# Reading a nanobody interface on a STAS domain protein

Target, a STAS domain-containing protein from Hymenobacter: MTTVFHELLPDSYLIILAPGSDEHSEAALAHRLRCAERSGKPEVWVDCSMLEELSNEAARLLWDSHYQLQEQFARLVLVHVAEPVKKVLLAQHLGPTPRIVPTLLDAARQAPATLRAEARARLLVHH

Starting nanobody: QVQLQESGGGLVQPGGSLRLSCAASGSISGDAYMGWYRQAPGKQRELVAAIFLLGVTIYADSVKGRFTISRDNAKNTVYLQMNSLKPEDTAVYYCTAADSITRQNYWGQGTQVTVSS

Predicted complex (target, then binder):
Amino acid sequence: MTTVFHELLPDSYLIILAPGSDEHSEAALAHRLRCAERSGKPEVWVDCSMLEELSNEAARLLWDSHYQLQEQFARLVLVHVAEPVKKVLLAQHLGPTPRIVPTLLDAARQAPATLRAEARARLLVHH
Amino acid sequence: QVQLQESGGGLVQPGGSLRLSCAASGSISGDAYMGWYRQAPGKQRELVAAIFLLGVTIYADSVKGRFTISRDNAKNTVYLQMNSLKPEDTAVYYCTAADSITRQNYWGQGTQVTVSS
Repeated sequence: MTTVFHELLPDSYLIILAPGSDEHSEAALAHRLRCAERSGKPEVWVDCSMLEELSNEAARLLWDSHYQLQEQFARLVLVHVAEPVKKVLLAQHLGPTPRIVPTLLDAARQAPATLRAEARARLLVHH
Repeated sequence: QVQLQESGGGLVQPGGSLRLSCAASGSISGDAYMGWYRQAPGKQRELVAAIFLLGVTIYADSVKGRFTISRDNAKNTVYLQMNSLKPEDTAVYYCTAADSITRQNYWGQGTQVTVSS
């Protein structure tokens, strides 16, 4: 199970995943992803660098968030995904994967201008 | 190939302080984080603190407010300032670093911290 940390950055919601205790459920991750989806940030970054494994439930939650964020003109970015974690993610679904980058700096540098422009336009619209 | 060397462990009375250092020899490509885990006898290894690119820090709840992690990028060195030490902080402290290009995690040999009256 996964321990979850978060940080609000100017243009992203950062989530950091760490190995949890044996008694920890994925409820913390589910809650954090819902908070990120409601934040209005154009990107949600999930740092996986501390993980050597990922539960099937966690992988499903990440995929659900990926689809939900696309509907909001935002995107999920996965950072530093080890091969065992990547295998679990790819086994869950066959659709277009979330973007995977090596580092948090790459996530900051590689945000597409059109997605950032759409996110800025969404934030400027009075809804 | 990266090797991590911890230093600064020792014996200290409750309420005391120690500062751990971890120097990386070699180059870590595309750093993800550097951090500290600890393991007491008969217990699972647990996260203590980590520092990520962009300067983000995380702490286990048990050490929050007492421990501070910092990094000197010029020296490839991470520090753990441990204040208000308690007997339950007694453990071997391991430095760890992640390489974002190779996706390998590196571990030091560990340094003993003992908090005892």

The site spans target strand residues F5, E7, L14, I16, W45 and D47, loop residues including S49, M50, E52 and H80 to A82, and helical L104 and L105. All mutations are in the binder, numbered sequentially rather than by an antibody scheme. The structures and binding outcomes here are computed predictions, not measurements.

Each variant is built on and compared with the current lead, initially the starting nanobody.

## 1. F52→N

Binder F52, in CDR2, rests against target I16, D47, M50 and L104. Is F52→N predicted to help binding, hinder it, or neither?

Result: A large predicted hindrance, so the lead stands. The variant has no reliable docked position, leaving no new contacts to read. A small polar amide probably cannot replace a phenyl ring on this mostly hydrophobic patch.

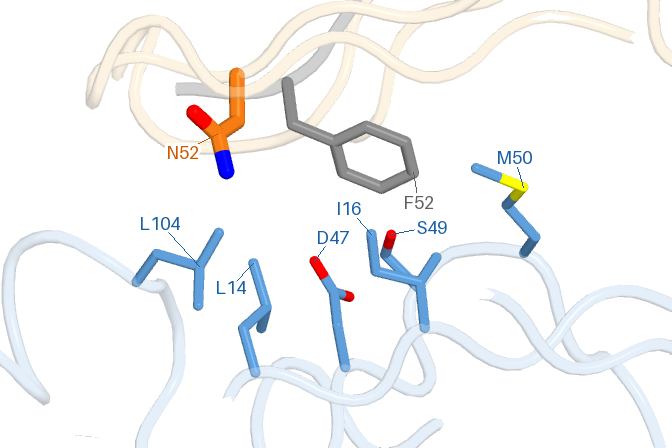
F52→N near target I16, D47, M50 and L104, with the old side chain gray, the new one orange and target residues blue. These views use one predicted model apiece and draw its polar contacts as dashes; only those that persist from model to model count as bonds in the text.

## 2. N105→K

Binder N105, in CDR3, hydrogen-bonds to target E52. What does N105→K do to predicted binding?

Result: It enhances predicted binding and is carried forward. K105 lies against target E52, forms a salt bridge with it, and hydrogen-bonds to the backbone of target S49 and M50. Binder L53 also gains contact with target L105. Lysine's reach and positive charge likely suit this acidic loop.

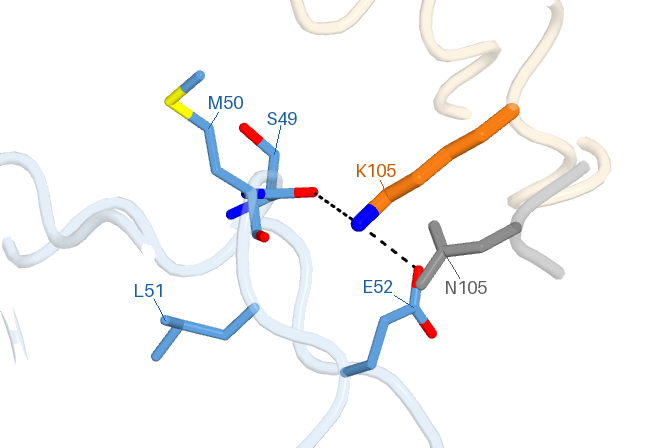
N105→K beside target S49, M50 and E52.

## 3. R103→Y

In the current lead, binder R103 in CDR3 leans on target H80. Is the R103→Y variant expected to bind more tightly or more loosely?

Result: More tightly, by prediction, and it becomes the lead. Y103 keeps the contact with target H80 and extends to V81 and A82. A flat, rigid ring probably covers this loop better than a flexible, charged side chain.

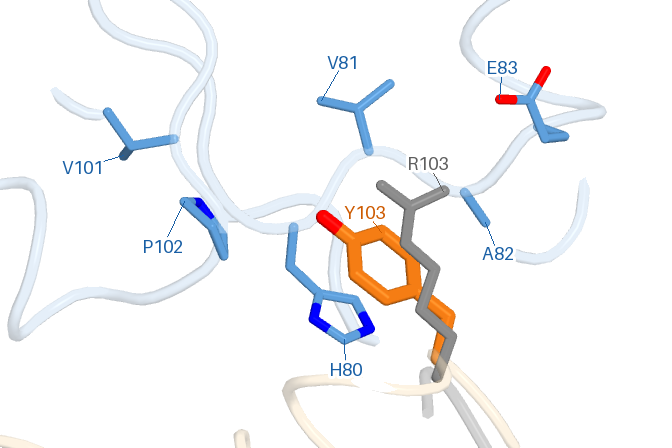
R103→Y beside target H80, V81 and A82.

## 4. F52→N

The lead now carries K105 and Y103, and its F52 touches target I16, D47 and M50. Does F52→N hurt predicted binding in this background?

Result: Yes, predicted binding suffers, and F52 stays. N52 touches only target L104, which binder L53 lets go. Binder A50 and I58 pick up target M50, but apparently cannot make up for the ring. The CDR3 mutations may explain why this variant can still be docked.

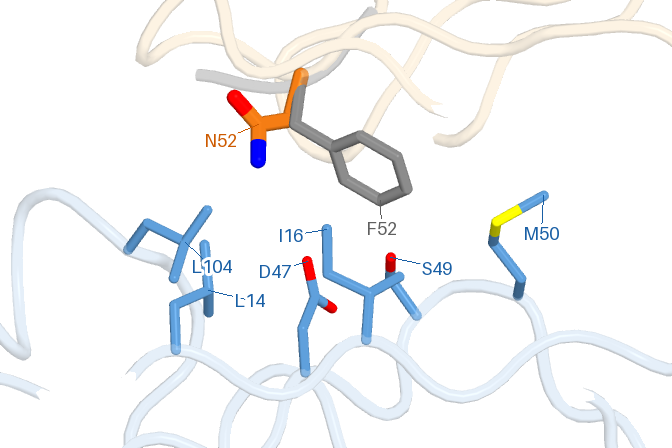
F52→N among target I16, D47, M50 and L104.

## 5. Y103→I

Binder Y103 covers target H80, V81 and A82. Does Y103→I improve predicted binding?

Result: No, it is predicted to bind worse, so Y103 remains. I103 meets target H80 and A82 but misses V81. Hydrophobicity alone seems insufficient here, since a short, branched side chain lacks the breadth of a ring.

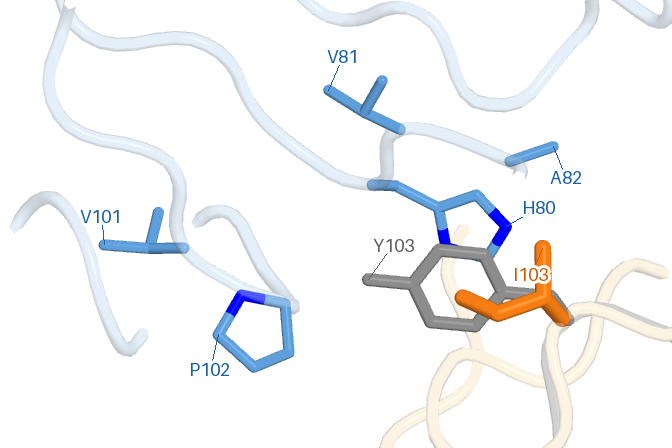
Y103→I beside target H80, V81 and A82.

## 6. Y33→L

Binder Y33, in CDR1, sits against target S49 and M50. Is Y33→L a predicted help, a hindrance, or neither?

Result: A major hindrance in the prediction, and it is dropped. L33 touches the same two residues, so its own contacts do not explain the loss. Nearby, binder Y37 loses target M50 and binder L53 loses target L104, while binder I58 and F52 gain those respective partners. Tyrosine may help organize the surrounding packing.

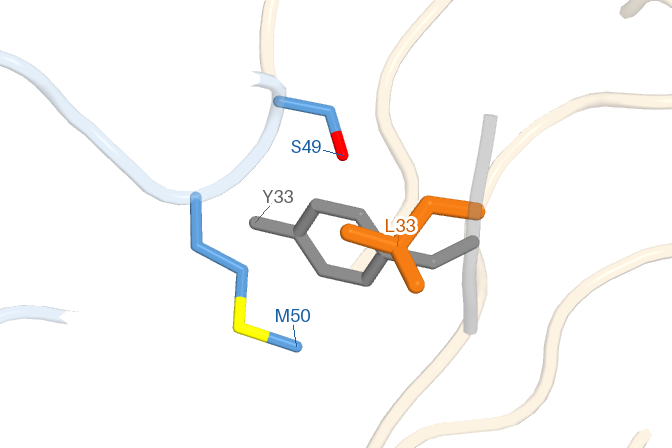
Y33→L beside target S49 and M50.

## 7. F52→S

Binder F52 still contacts target I16, D47 and M50. How does F52→S affect predicted binding?

Result: It severely impairs predicted binding, and the lead is unchanged. No dependable binding arrangement emerges. Serine is even smaller than asparagine and likewise polar, so it probably leaves the hydrophobic patch uncovered.

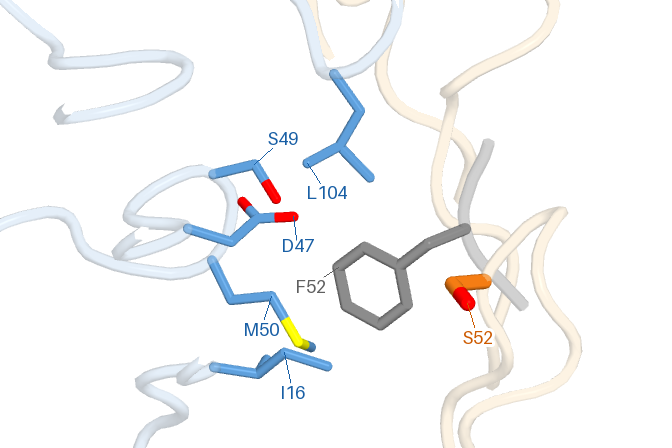
F52→S near target I16, D47, M50 and L104.

## 8. D31→F + A98→K

Neither binder D31 in CDR1 nor A98 in CDR3 makes consistent contact with the target. Should D31→F + A98→K bind more tightly or more loosely than the current lead?

Result: The prediction is tighter binding, and both mutations are kept. F31 also lacks a consistent partner. K98 lies against target H80 and hydrogen-bonds to it and to the backbone of target S49. Meanwhile, binder K105 gives up its backbone bonds to target S49 and M50, and binder L53 leaves target L104. The contacts make K98 a plausible contributor, but neither mutation is tried alone, so the gain belongs to the pair.

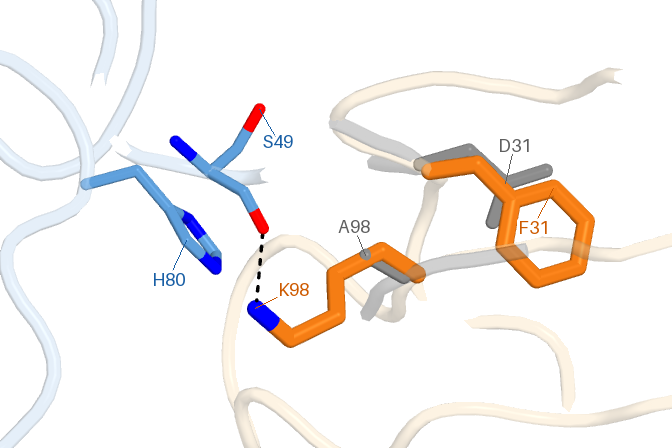
D31→F + A98→K with target S49 and H80.

## 9. Y103→F

Binder Y103 continues to span target H80, V81 and A82. Does removing its hydroxyl with Y103→F hurt predicted binding?

Result: No, it is essentially neutral in the model, and the lead keeps Y103. F103 touches the same three residues. Taken with the isoleucine variant, this suggests that the aromatic ring matters and the hydroxyl adds little.

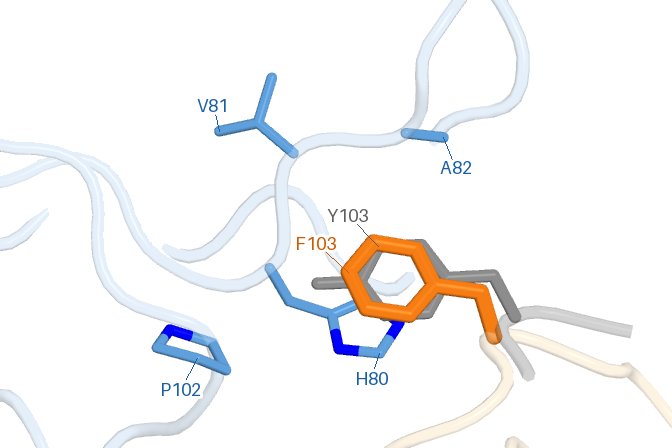
Y103→F beside target H80, V81 and A82.

## 10. K98→E

Binder K98 rests on target H80 and hydrogen-bonds to both H80 and the S49 backbone. Does K98→E make predicted binding stronger?

Result: No, predicted binding weakens, so K98 stays. E98 retains a hydrogen bond to target H80 but loses the packing and the S49 bond. A carboxylate cannot donate a hydrogen bond to a backbone carbonyl, and its charge may be unwelcome near target D47 and E52.

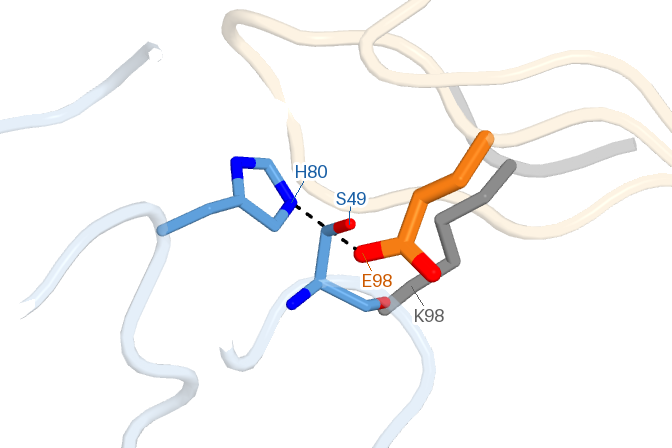
K98→E beside target S49 and H80.

## 11. F52→H

In this lead, binder F52 touches target I16, D47, M50 and L104. What is the predicted verdict on F52→H: help, hindrance, or neither?

Result: A large predicted hindrance, and F52 is retained. H52 touches target I16 and D47 and hydrogen-bonds to D47, but loses M50 and L104. Binder A32, Y37 and L47 lose target H80, M50 and F5, respectively. Binder V56 gains target I16, and binder K98 forms a salt bridge with target E52. The new polar bonds apparently cannot repay the packing lost with a smaller, more polar ring.

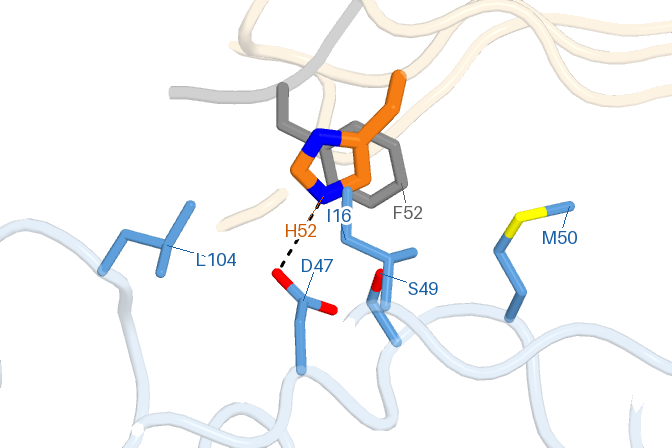
F52→H among target I16, D47, M50 and L104.

## 12. F52→H + S100→L

Binder F52 has those same four partners, while S100 in CDR3 only grazes target H80, P102 and T103. What does F52→H + S100→L do to predicted binding?

Result: It greatly impairs predicted binding, and neither mutation is kept. The binder shifts, with H52 touching target I16 and hydrogen-bonding to D47, and L100 reaching target L105. Binder L54 gains target E7 and binder V56 gains target F5 and I16, but binder A32, Y37 and L47 again lose their partners. F52→H alone already fares badly, so S100→L offers no rescue, though its separate effect is unknown.

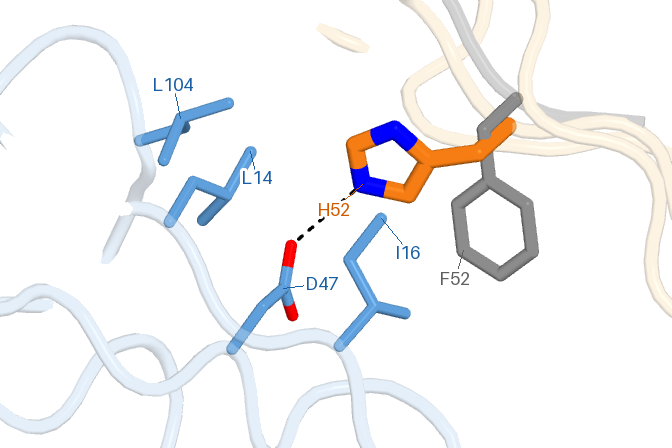
F52→H near target L14, I16, D47 and L104, with the old binder laid onto the new pose.

## 13. V56→N + D99→T

Binder V56, in CDR2, lies against target E7 and L14, while D99 in CDR3 brushes target H80. Is V56→N + D99→T expected to bind more tightly or more loosely?

Result: Far more loosely, by prediction, so the lead holds. N56 hydrogen-bonds to target E7 and still touches L14, while T99 remains marginal. The backbone of binder S100 gains a hydrogen bond to target H80 as binder K98 loses its own, and binder L54 loses target W45. An amide may sit poorly beside leucine, or threonine may disturb CDR3, but the two effects cannot be separated.

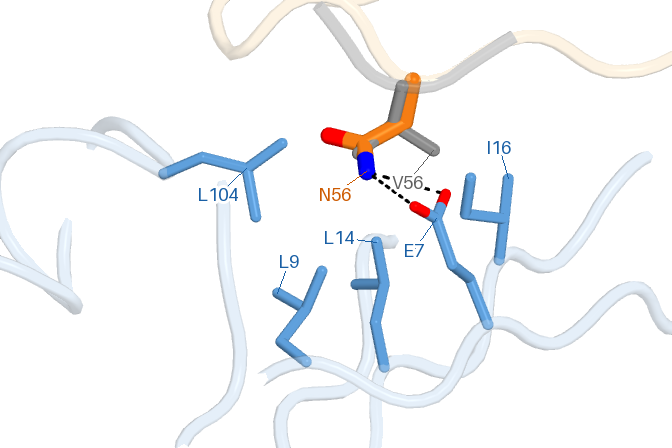
V56→N near target E7, L9, L14 and I16.

## 14. K98→Y

Binder K98 bridges the backbone of target S49 and target H80. Does K98→Y harm predicted binding?

Result: Yes, predicted binding suffers badly, and K98 remains. Y98 touches both residues and hydrogen-bonds to H80, but lacks the S49 backbone bond, as glutamate does. Binder A32 loses target H80, and binder Y103 loses target V81. The position likely favors a slender, positive side chain, and a ring may crowd its neighbors.

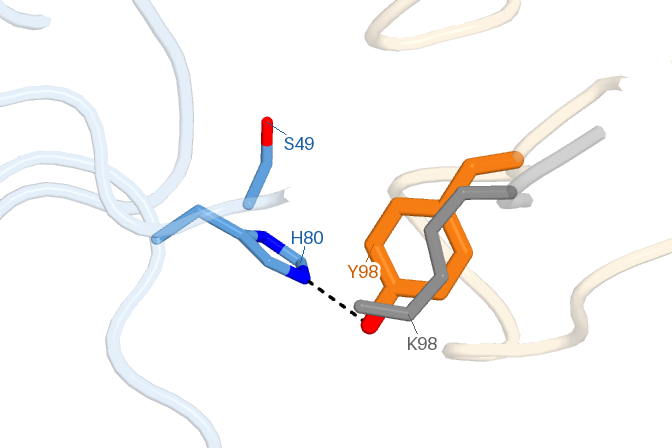
K98→Y beside target S49 and H80.

## 15. K105→S

In the current lead, binder K105 makes only glancing contact with target E52. Does K105→S improve predicted binding?

Result: No, predicted binding stays about the same, and the lead keeps K105. S105 also just skims target E52, and binder K98 loses its hydrogen bond to target H80 without evident cost. The earlier benefit of K105 seems to depend on context, perhaps fading once K98 takes over the bond to target S49.

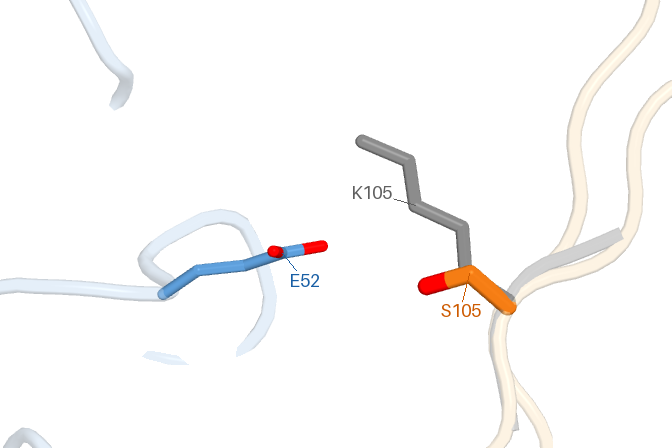
K105→S beside target E52.

## 16. Y59→W

Binder Y59, in CDR2, scarcely reaches target F5. Is Y59→W predicted to help, hinder, or do neither?

Result: Neither, really, in the prediction, so Y59 stays. W59 is just as peripheral, and binder L47 loses contact with target M50. The larger ring probably finds no extra surface to cover.

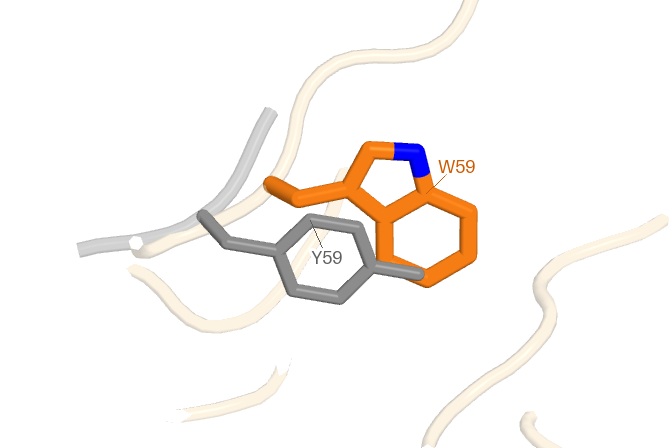
Y59→W, with no target residue close enough to be drawn.

## The best design

The best design carries D31→F + A98→K + R103→Y + N105→K. It is predicted to bind far better than the starting nanobody, with a confidently modelled interface.

Final sequence: QVQLQESGGGLVQPGGSLRLSCAASGSISGFAYMGWYRQAPGKQRELVAAIFLLGVTIYADSVKGRFTISRDNAKNTVYLQMNSLKPEDTAVYYCTAKDSITYQKYWGQGTQVTVSS

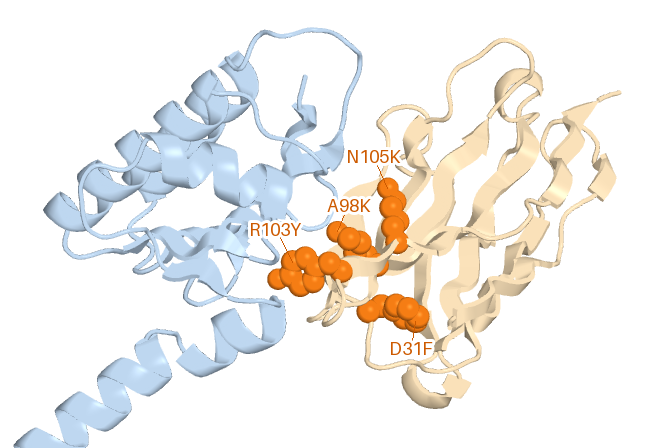
The whole final complex, with the target pale blue, the binder pale orange and side chains that differ from the start as orange spheres.

## What this target wants

The predictions favor phenylalanine at binder position 52, covering target I16, D47, M50 and L104, and tyrosine over leucine at binder position 33, against target S49 and M50. Around them, binder Y37, L47, L53, L54, V56 and I58 supply largely hydrophobic packing, though none is tested alone.

At target H80 to A82, the predictions favor an aromatic ring at binder position 103, either tyrosine or phenylalanine. Lysine at binder position 98, linking target S49 and H80, fares better than glutamate or tyrosine. In this background, binder position 105 tolerates serine and position 59 tolerates tryptophan, while the contribution of binder F31 is unresolved.

The choices to avoid in the binder are smaller polar residues at 52, leucine at 33, isoleucine at 103, glutamate or tyrosine at 98, and V56→N + D99→T together. Across these predictions, a new hydrogen bond is a poor trade for established packing.